Designing an antibody Fv against a Metarhizium cell wall protein

Target sequence: MQLTKLIIFASAALGAVAQYDDGLYDEAVYEDSLYDNIDEYAIGAAVYKRPNGGFPPRYLVQHWNKCEKITPPIGGDVQSIRVPHGARCALYRDPHCQHVIPGGVYGPGLKNVGGLPRHAHFIKCHH

Starting Fv: VH: DVQLQESGPSLVKPSQTLSLTCSVTGDSIRRGFWSWIRKFPGNRLEYMGFVLSNRRKFYNPSLKSRISITRDTSKNQYYLDLNSVTTEDTATYYCANLQKDYWGQGTLVTVSA VL: DIVLTQSPATLSVTPGNSVSLSCRASQSIDDDLHWYQQKSHESPRLLIKYAKYLESGIPSRFSGSGSGTDFTLSINSVETEDFGMYFCQQDYTKRMTFGGGTKLEIK

Predicted structure:
């Protein structure tokens, strides 16, 4: 049985898969599933070098409303992005974040990055 | 400038709890992976675990029955508690954030009778 | 656990010569392998991330290569400030591990 996605870890009755996260939970300590969603914001906006997130997030966005360079080799090969609730992030090739890559705007959630945005080198996120 | 500073006892008796504090200045511990790492005599490094938030932590399975990592964001500090220590826990303890390449200076803790 | 095996344990070199340090992983870790230097009485210092990307402020005589299971740190024309311990570290999983280290010492 697979429970609703993205909770802080399966017991045998709760199903097979850790839900919306990269598996950062202590295996000996499971909290109420509601608290799992709240804890996601501790990471903030993040970029991954694999599809579907995974551990660890390879670049943590440091500042809101600021153009940031995504460190190589993650920059240039962005595979997925996590955007916290209430935020949006855009991916860019240019170092001043003036030209959003077409299809490179992401709202809240964990999203796989396809097409041209995979080649982004810069990110800017807003609340 | 970001600084991480370990503090706590340098000598702990066997069976007691080793308790250390990492004080962080220049950056907030609210976000990121705030870790403890120890270096044994003979230069072997062991990753002990991290705290990410009040609720999200990772402990090295070799230590998980004995280790607790906690934080106090109002003091911008995070803590190591290692229970039931033996002489094999003698090491230099570092607080660190590997993703940001932050390291404390390290503090030697000796466990002896 | 992912075991990182570093060799040699000790490497003696005359300043000016070049050296290579080996790190072998017990399973593929893609390029999630990082190199640290630790001199006596200092904290570790990141040199190279993701196998080959030189950290800002690190001299260009340092370089890294490899992927999968076999990784190499190279120092071209060793300088006296380079002596100390070198560790590889993987973060392919949350169970991060370090190699046993290579001591680089003056010959």
């Amino acid at each position: 049985m697979q429970l609703t996605k993205l909770i802080i870890f399966a017991s045998a009755a709760l199903g097979a898969v850790a839900q919306y996260d990269d598996g950062l939970y202590d295996e000996a300590v499971y909290e109420d599933s509601l608290y799992d969603n709240i804890d996601e914001y501790a990471i903030g906006a993040a970029v991954y070098k694999r599809p579907n997130g995974g551990f660890p997030p390879r670049y943590l966005v440091q500042h809101w409303n600021k153009c940031e360079k995504i460190t190589p080799p993650i920059g240039g090969d962005v595979q997925s992005i996590r955007v916290p609730h209430g935020a949006r992030c855009a991916l860019y090739r240019d170092p001043h974040c003036q030209h959003v890559i077409p299809g490179g705007v992401y709202g809240p959630g964990l999203k796989n990055v396809g097409g041209l945005p995979r080649h982004a080198h810069f990110i800017k996120c807003h609340h | 400038d970001v600084q991480l500073q370990e503090s706590g006892p340098s000598l702990v008796k066997p069976s007691q709890t080793l308790s250390l504090t990492c004080s962080v200045t220049g950056d907030s511990i609210r976000r990121g992976f705030w870790s403890w790492i120890r270096k044994f005599p003979g230069n072997r490094l062991e990753y002990m675990g991290f705290v990410l938030s009040n609720r999200r932590k990772f402990y090295n399975p070799s230590l998980k029955s004995r280790i607790s990592i906690t934080r106090d964001t109002s003091k911008n500090q995070y803590y190591l508690d290692l229970n039931s220590v033996t002489t094999e826990d003698t090491a230099t303890y570092y607080c660190a954030n590997l993703q940001k390449d932050y390291w404390g200076q390290g503090t030697l803790v000796t466990v002896s009778a | 656990d992912i075991v990182l095996t570093q060799s040699p344990a000790t490497l003696s070199v005359t300043p000016g010569n070049s050296v290579s340090l080996s790190c072998r992983a017990s399973q593929s870790i893609d390029d999630d392998l990082h190199w640290y230097q630790q001199k006596s009485h200092e904290s570790p210092r990141l040199l190279i991330k993701y196998a080959k990307y030189l950290e800002s402020g690190i001299p260009s005589r340092f370089s890294g290569s490899g992927s999968g299971t076999d990784f190499t740190l190279s120092i071209n024309s060793v300088e006296t400030e380079d002596f100390g311990m070198y560790f590889c570290q993987q973060d392919y999983t949350k169970r991060m591990t370090f190699g046993g280290g290579t001591k680089l010492e003056i010959k």

The site on this fungal protein combines an acidic stretch around Asp26 and Asp39, a basic patch of Lys49, Arg50 and Arg58, and nonpolar surfaces around Ile43, Phe55 and Pro73. Binder residues carry VH or VL, and all others are the target's. Numbering is sequential along each chain.

None of these binders has been made or assayed; structures and binding effects alike are predictions. The reference is the best design so far, initially the starting Fv.

1. With VL Asp91Pro, predicted affinity falls sharply. This CDR-L3 aspartate forms a salt bridge and a backbone hydrogen bond with Arg58, whereas the variant has no reliable binding pose. Proline removes the charge and constrains the loop, and either could be responsible.

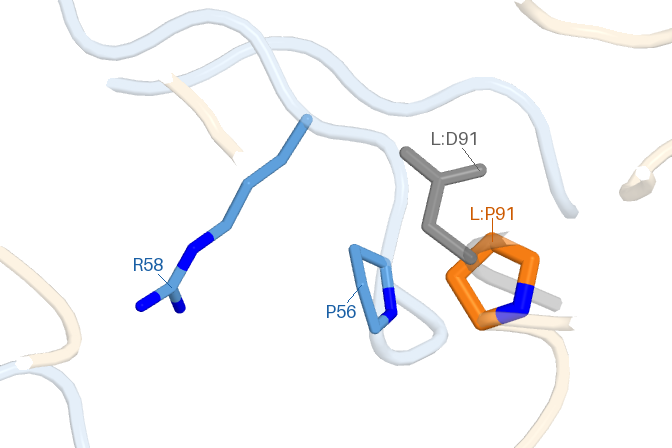
VL Asp91Pro beside Pro56 and Arg58, with the old side chain gray, the new one orange and target residues blue. Only one of the repeated predictions is pictured each time, with dashes for its possible hydrogen bonds; the description keeps to bonds found in a majority of the models.

2. VH Lys100Gln is expected to weaken the complex greatly. The CDR-H3 lysine hydrogen-bonds to Gln62, and without it the Fv cannot be placed with confidence. Glutamine can also donate hydrogen bonds, so lysine's reach or charge probably matters.

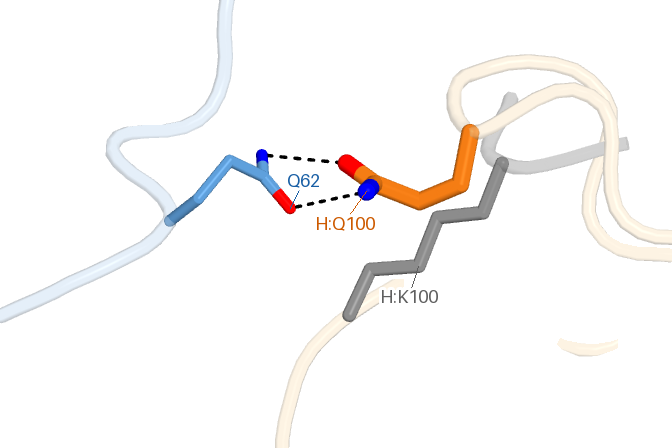
VH Lys100Gln beside Gln62.

3. Benchmarked against the reference, VH Tyr59Asp ranks higher for predicted binding. The CDR-H2 tyrosine lies against Asp26, while the aspartate makes no persistent target contact. The contacts don't explain the gain, but the ring appears dispensable. This variant becomes the reference.

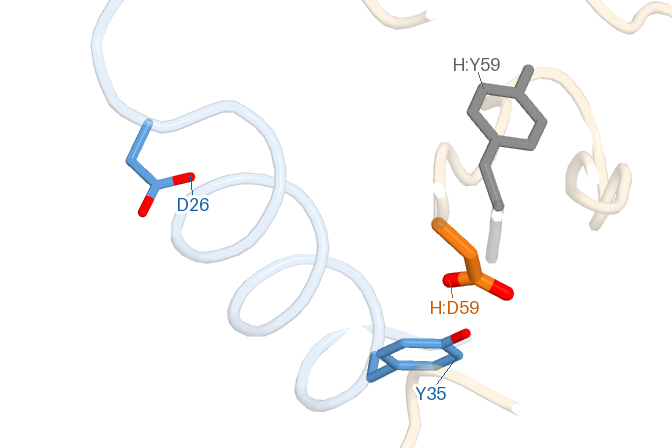
VH Tyr59Asp with Asp26 and Tyr35.

4. VL Lys94Glu is predicted to bind more favorably than the reference. Both side chains rest against Phe55 from CDR-L3, but the pose shifts: VH Arg55 gains contact with Ile38, and VH Arg56 touches Ala42 and forms a salt bridge with Asp39. The benefit may therefore come from reseating CDR-H2. The substitution is carried forward.

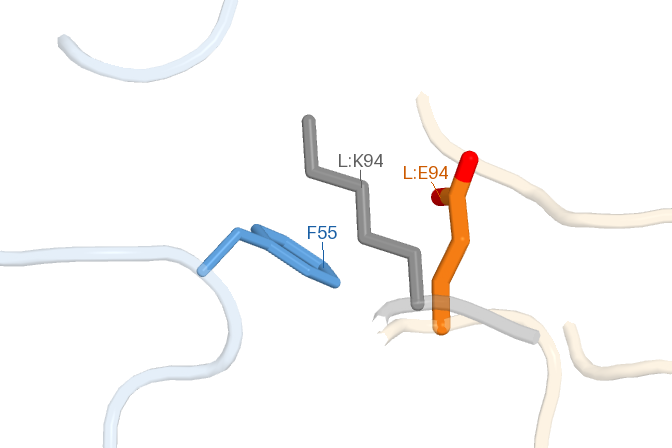
VL Lys94Glu beside Phe55, with the old binder overlaid on the new pose.

5. Modelled affinity after VH Leu52Asp drops steeply. The CDR-H2 leucine only grazes Ala42, Ile43 and Leu60, yet the variant yields no dependable pose. A carboxylate probably pays heavily for shedding water beside these nonpolar residues.

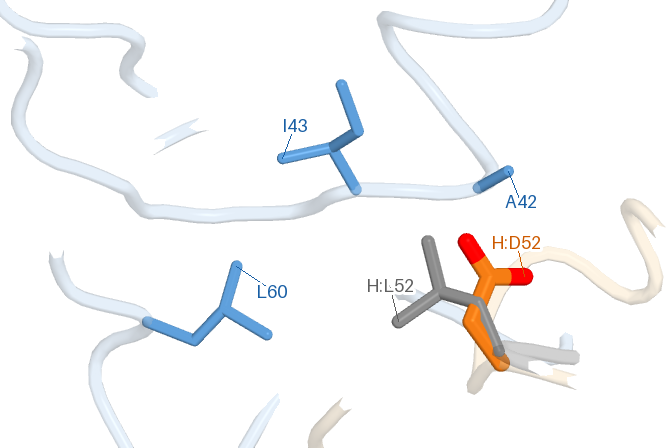
VH Leu52Asp overlaid on the earlier pose, near Ala42, Ile43 and Leu60.

6. VH Arg55Lys is expected to leave binding essentially unchanged. In CDR-H2, arginine contacts Tyr30 and Ile38; lysine contacts Glu31 and Ile38, and VH Leu52 settles against Ile43. Either long, positive side chain seems to serve, and the reference keeps arginine.

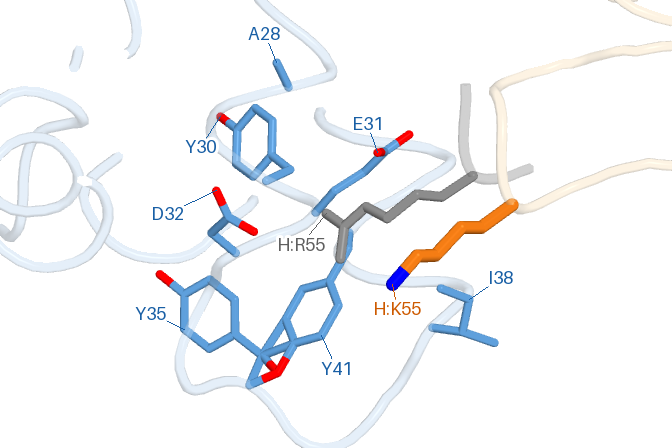
VH Arg55Lys with Tyr30, Glu31 and Ile38.

7. Against the reference, VL Lys49Tyr + Tyr53Glu ranks far lower for predicted binding. The framework lysine hydrogen-bonds to the Pro72 backbone, and both original residues lean on Pro73. No convincing pose remains. Disrupting this proline contact is a plausible cause, though neither substitution can be singled out.

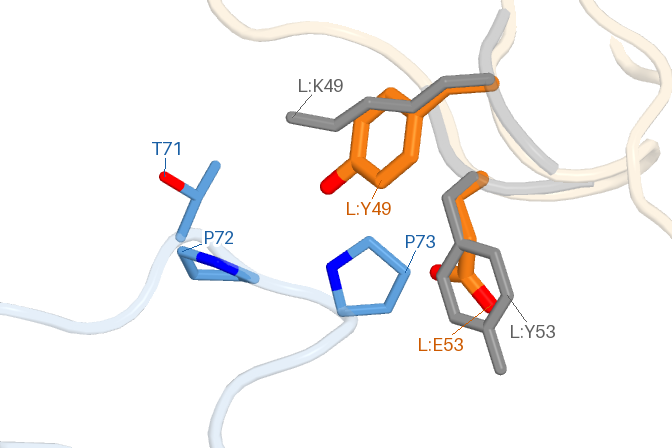
VL Lys49Tyr + Tyr53Glu overlaid on the earlier pose, near Thr71, Pro72 and Pro73.

8. In the modelled complex, VL Tyr50Trp binds much less favorably. This CDR-L2 tyrosine fits against the target's Lys49, Arg58, Pro73 and Ile74, while tryptophan gives no trustworthy pose. Its larger double ring may not fit among them.

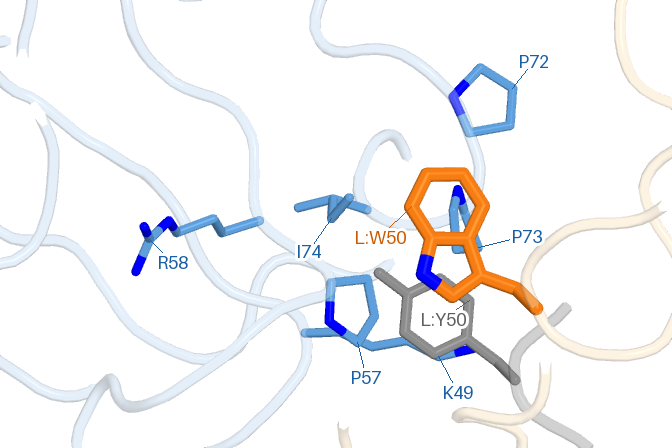
VL Tyr50Trp among the target's Lys49, Arg58, Pro73 and Ile74.

9. With VL Tyr50Asp, computed affinity decreases. Aspartate forms salt bridges with the target's Lys49 and Arg58 and still touches Pro73, but loses Ile74. Despite small packing gains elsewhere, VH Arg56 leaves Phe55, and the hydrogen bonds from VH Gln99 to the Pro57 backbone and from the VL Asp91 backbone to Arg58 disappear. Complementary charge apparently cannot replace the ring's broad contact.

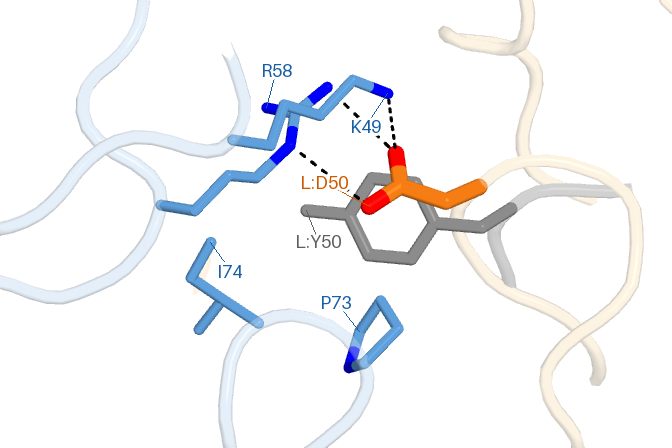
VL Tyr50Asp with the target's Lys49, Arg58, Pro73 and Ile74.

10. VL Tyr50Phe is expected to leave the complex about as strong. Phenylalanine keeps the tyrosine's partners, suggesting that the ring matters more than the hydroxyl. VH Leu52 gains Ile43, while VH Phe33 loses Pro56 and VL Asp91 loses its backbone hydrogen bond, so that bond alone is unlikely to explain round 9. Tyrosine stays.

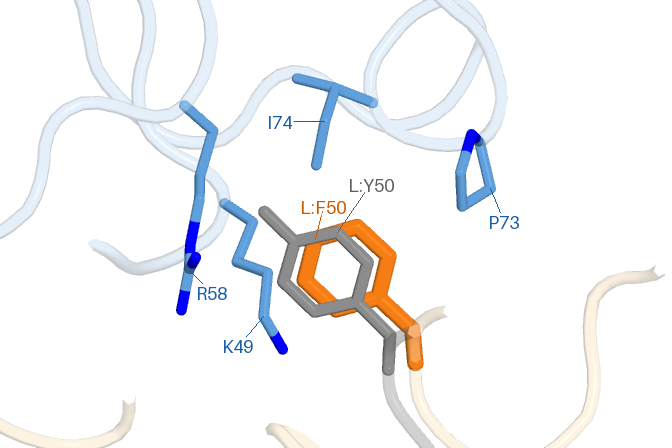
VL Tyr50Phe with the target's Lys49, Arg58, Pro73 and Ile74.

11. Compared with the reference, VL Tyr53Arg ranks lower for predicted binding. The CDR-L2 tyrosine rests on Pro73, and arginine reaches Pro72 as well. However, VL Lys49 loses its hold on both prolines, and VL Tyr50 loses Ile74. The arginine seems to unsettle its neighbors, perhaps by adding positive charge near VL Lys49.

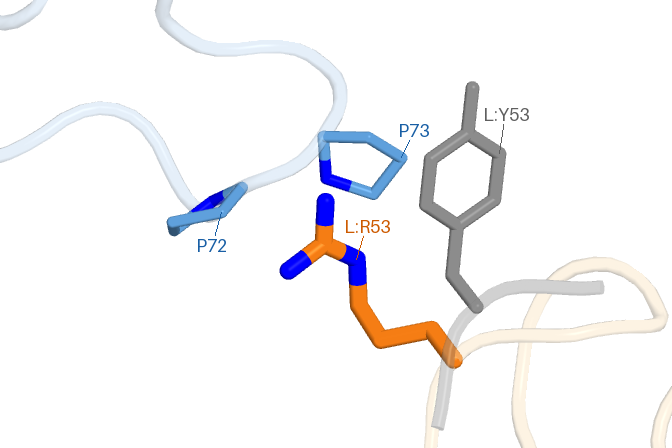
VL Tyr53Arg beside Pro72 and Pro73.

12. VH Arg30Tyr + VL Asp91Lys is computed to bind far less favorably. The CDR-H1 arginine forms salt bridges with Asp21 and Asp22, and the aspartate with Arg58; the variant has no credible pose. Tyrosine cannot form those bridges, and lysine would likely repel Arg58. The latter fits round 1, but the two effects are not separated.

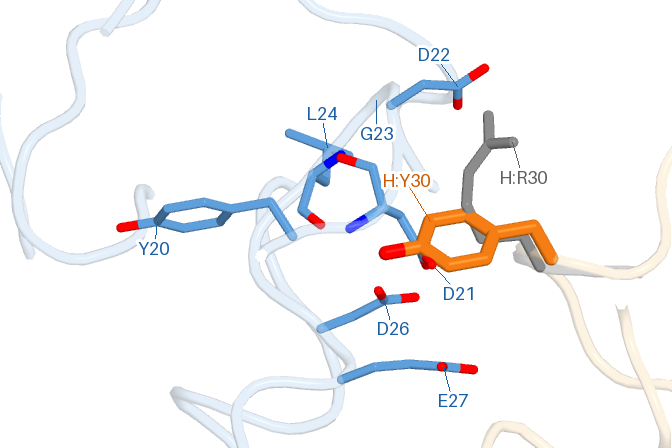
VH Arg30Tyr overlaid on the earlier pose, near Asp21, Asp22 and Asp26.

13. Predicted affinity after VL Asp31Asn holds roughly steady. A CDR-L1 salt bridge with the target's Lys49 becomes a hydrogen bond. A neutral partner seems sufficient, perhaps because VL Asp30 and VL Asp32 supply negative charge nearby. The reference is unchanged.

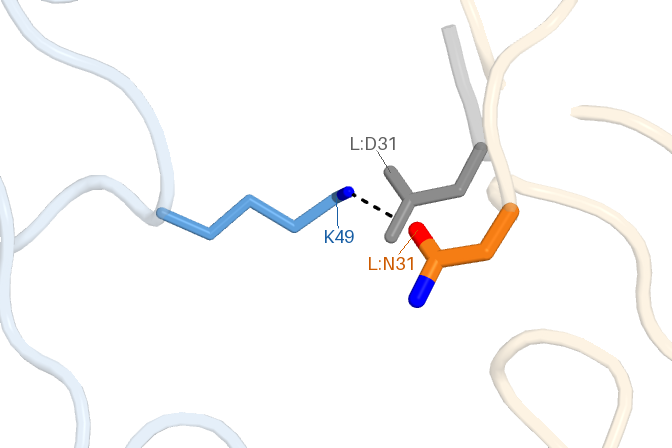
VL Asp31Asn beside the target's Lys49.

14. VH Phe33Ile + VL Tyr92Asn is expected to strengthen the complex. In CDR-H1, phenylalanine covers Phe55, Pro56 and Pro57, while isoleucine keeps only Phe55. In CDR-L3, both tyrosine and asparagine merely brush Arg50, Phe55 and Arg58, with tyrosine also near Pro56. Elsewhere, VH Leu52 gains Ile43, VL Asp30 packs against Arg50, and VL Asp31 forms a salt bridge with it. Smaller side chains may let the loops settle closer, but neither substitution can claim the credit alone. Both are carried forward.

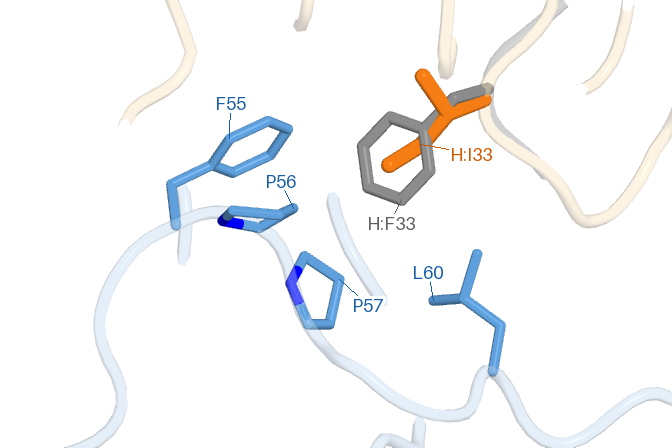
VH Phe33Ile with Phe55, Pro56, Pro57 and Leu60.

15. Benchmarked against the new reference, VL Tyr50His ranks much lower for predicted binding. Tyrosine still spans the target's Lys49, Arg58, Pro73 and Ile74, whereas histidine produces no reliable pose. Aromaticity alone appears insufficient, and a smaller, more polar ring probably suits this surface poorly.

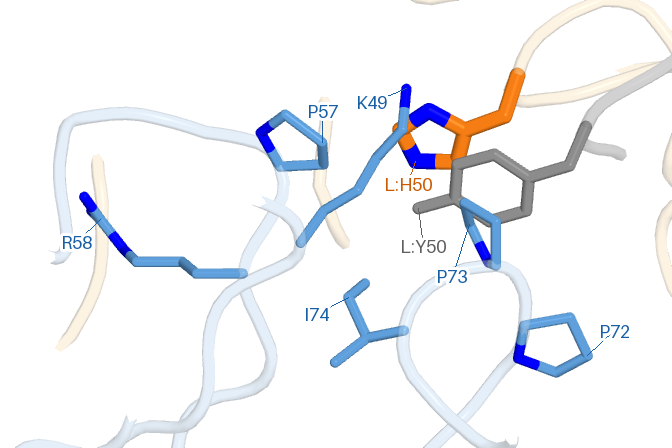
VL Tyr50His among the target's Lys49, Arg58, Pro73 and Ile74.

16. Simulations predict that VL Met96Leu binds less favorably. The CDR-L3 methionine just reaches Pro56, and leucine has no lasting target contact. So faint a contact hardly explains the loss; branching might also disturb packing within the Fv.

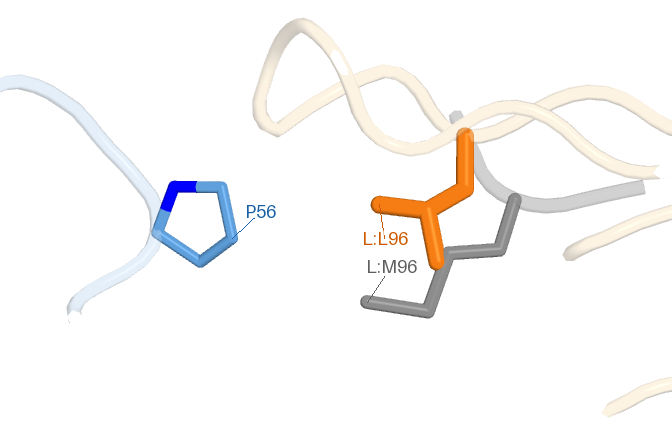
VL Met96Leu near Pro56.

The best design is the one from round 14, combining VH Phe33Ile + Tyr59Asp with VL Tyr92Asn + Lys94Glu. It is predicted to bind far better than the start, with a confidently modelled interface.

Final Fv: VH: DVQLQESGPSLVKPSQTLSLTCSVTGDSIRRGIWSWIRKFPGNRLEYMGFVLSNRRKFDNPSLKSRISITRDTSKNQYYLDLNSVTTEDTATYYCANLQKDYWGQGTLVTVSA VL: DIVLTQSPATLSVTPGNSVSLSCRASQSIDDDLHWYQQKSHESPRLLIKYAKYLESGIPSRFSGSGSGTDFTLSINSVETEDFGMYFCQQDNTERMTFGGGTKLEIK

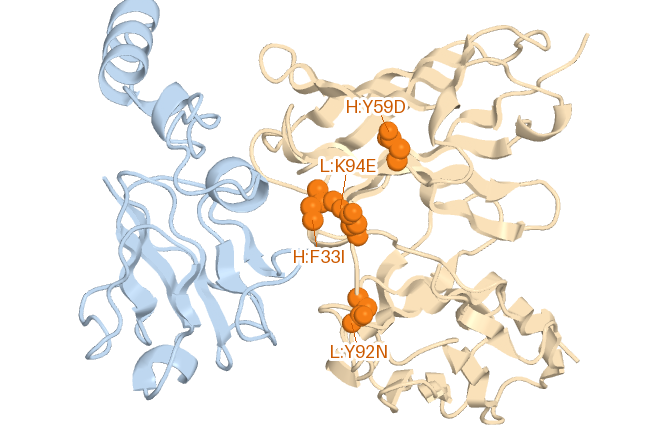
The final complex, with the target pale blue, the binder pale orange and side chains that differ from the start as orange spheres.

For this target, the predictions favor acidic residues facing the basic patch: VL Asp91 at Arg58, supported by VL Asp30, Asp31 and Asp32, with asparagine tolerated at VL 31. Beside them, they favor tyrosine or phenylalanine at VL 50, with VL Lys49 and VL Tyr53 holding the Pro72 and Pro73 loop.

On VH, they favor Lys100 at the target's Gln62, nonpolar Leu52 at Ile43, and arginine or lysine at position 55. In the final model, VH Arg30 and VH Arg56 pair with Asp26 and Asp39, while VH Arg31 and VH Gln99 hydrogen-bond to the target backbone. VH Ile33, VH Phe50 and VL Glu94 surround Phe55. Aspartate is preferred at VH 59, and VH Ile33 is supported only together with VL Asn92.

The predictions argue against proline at VL 91, glutamine at VH 100, aspartate at VH 52, arginine at VL 53, leucine at VL 96, and tryptophan, histidine or aspartate at VL 50, even where the substitution adds salt bridges.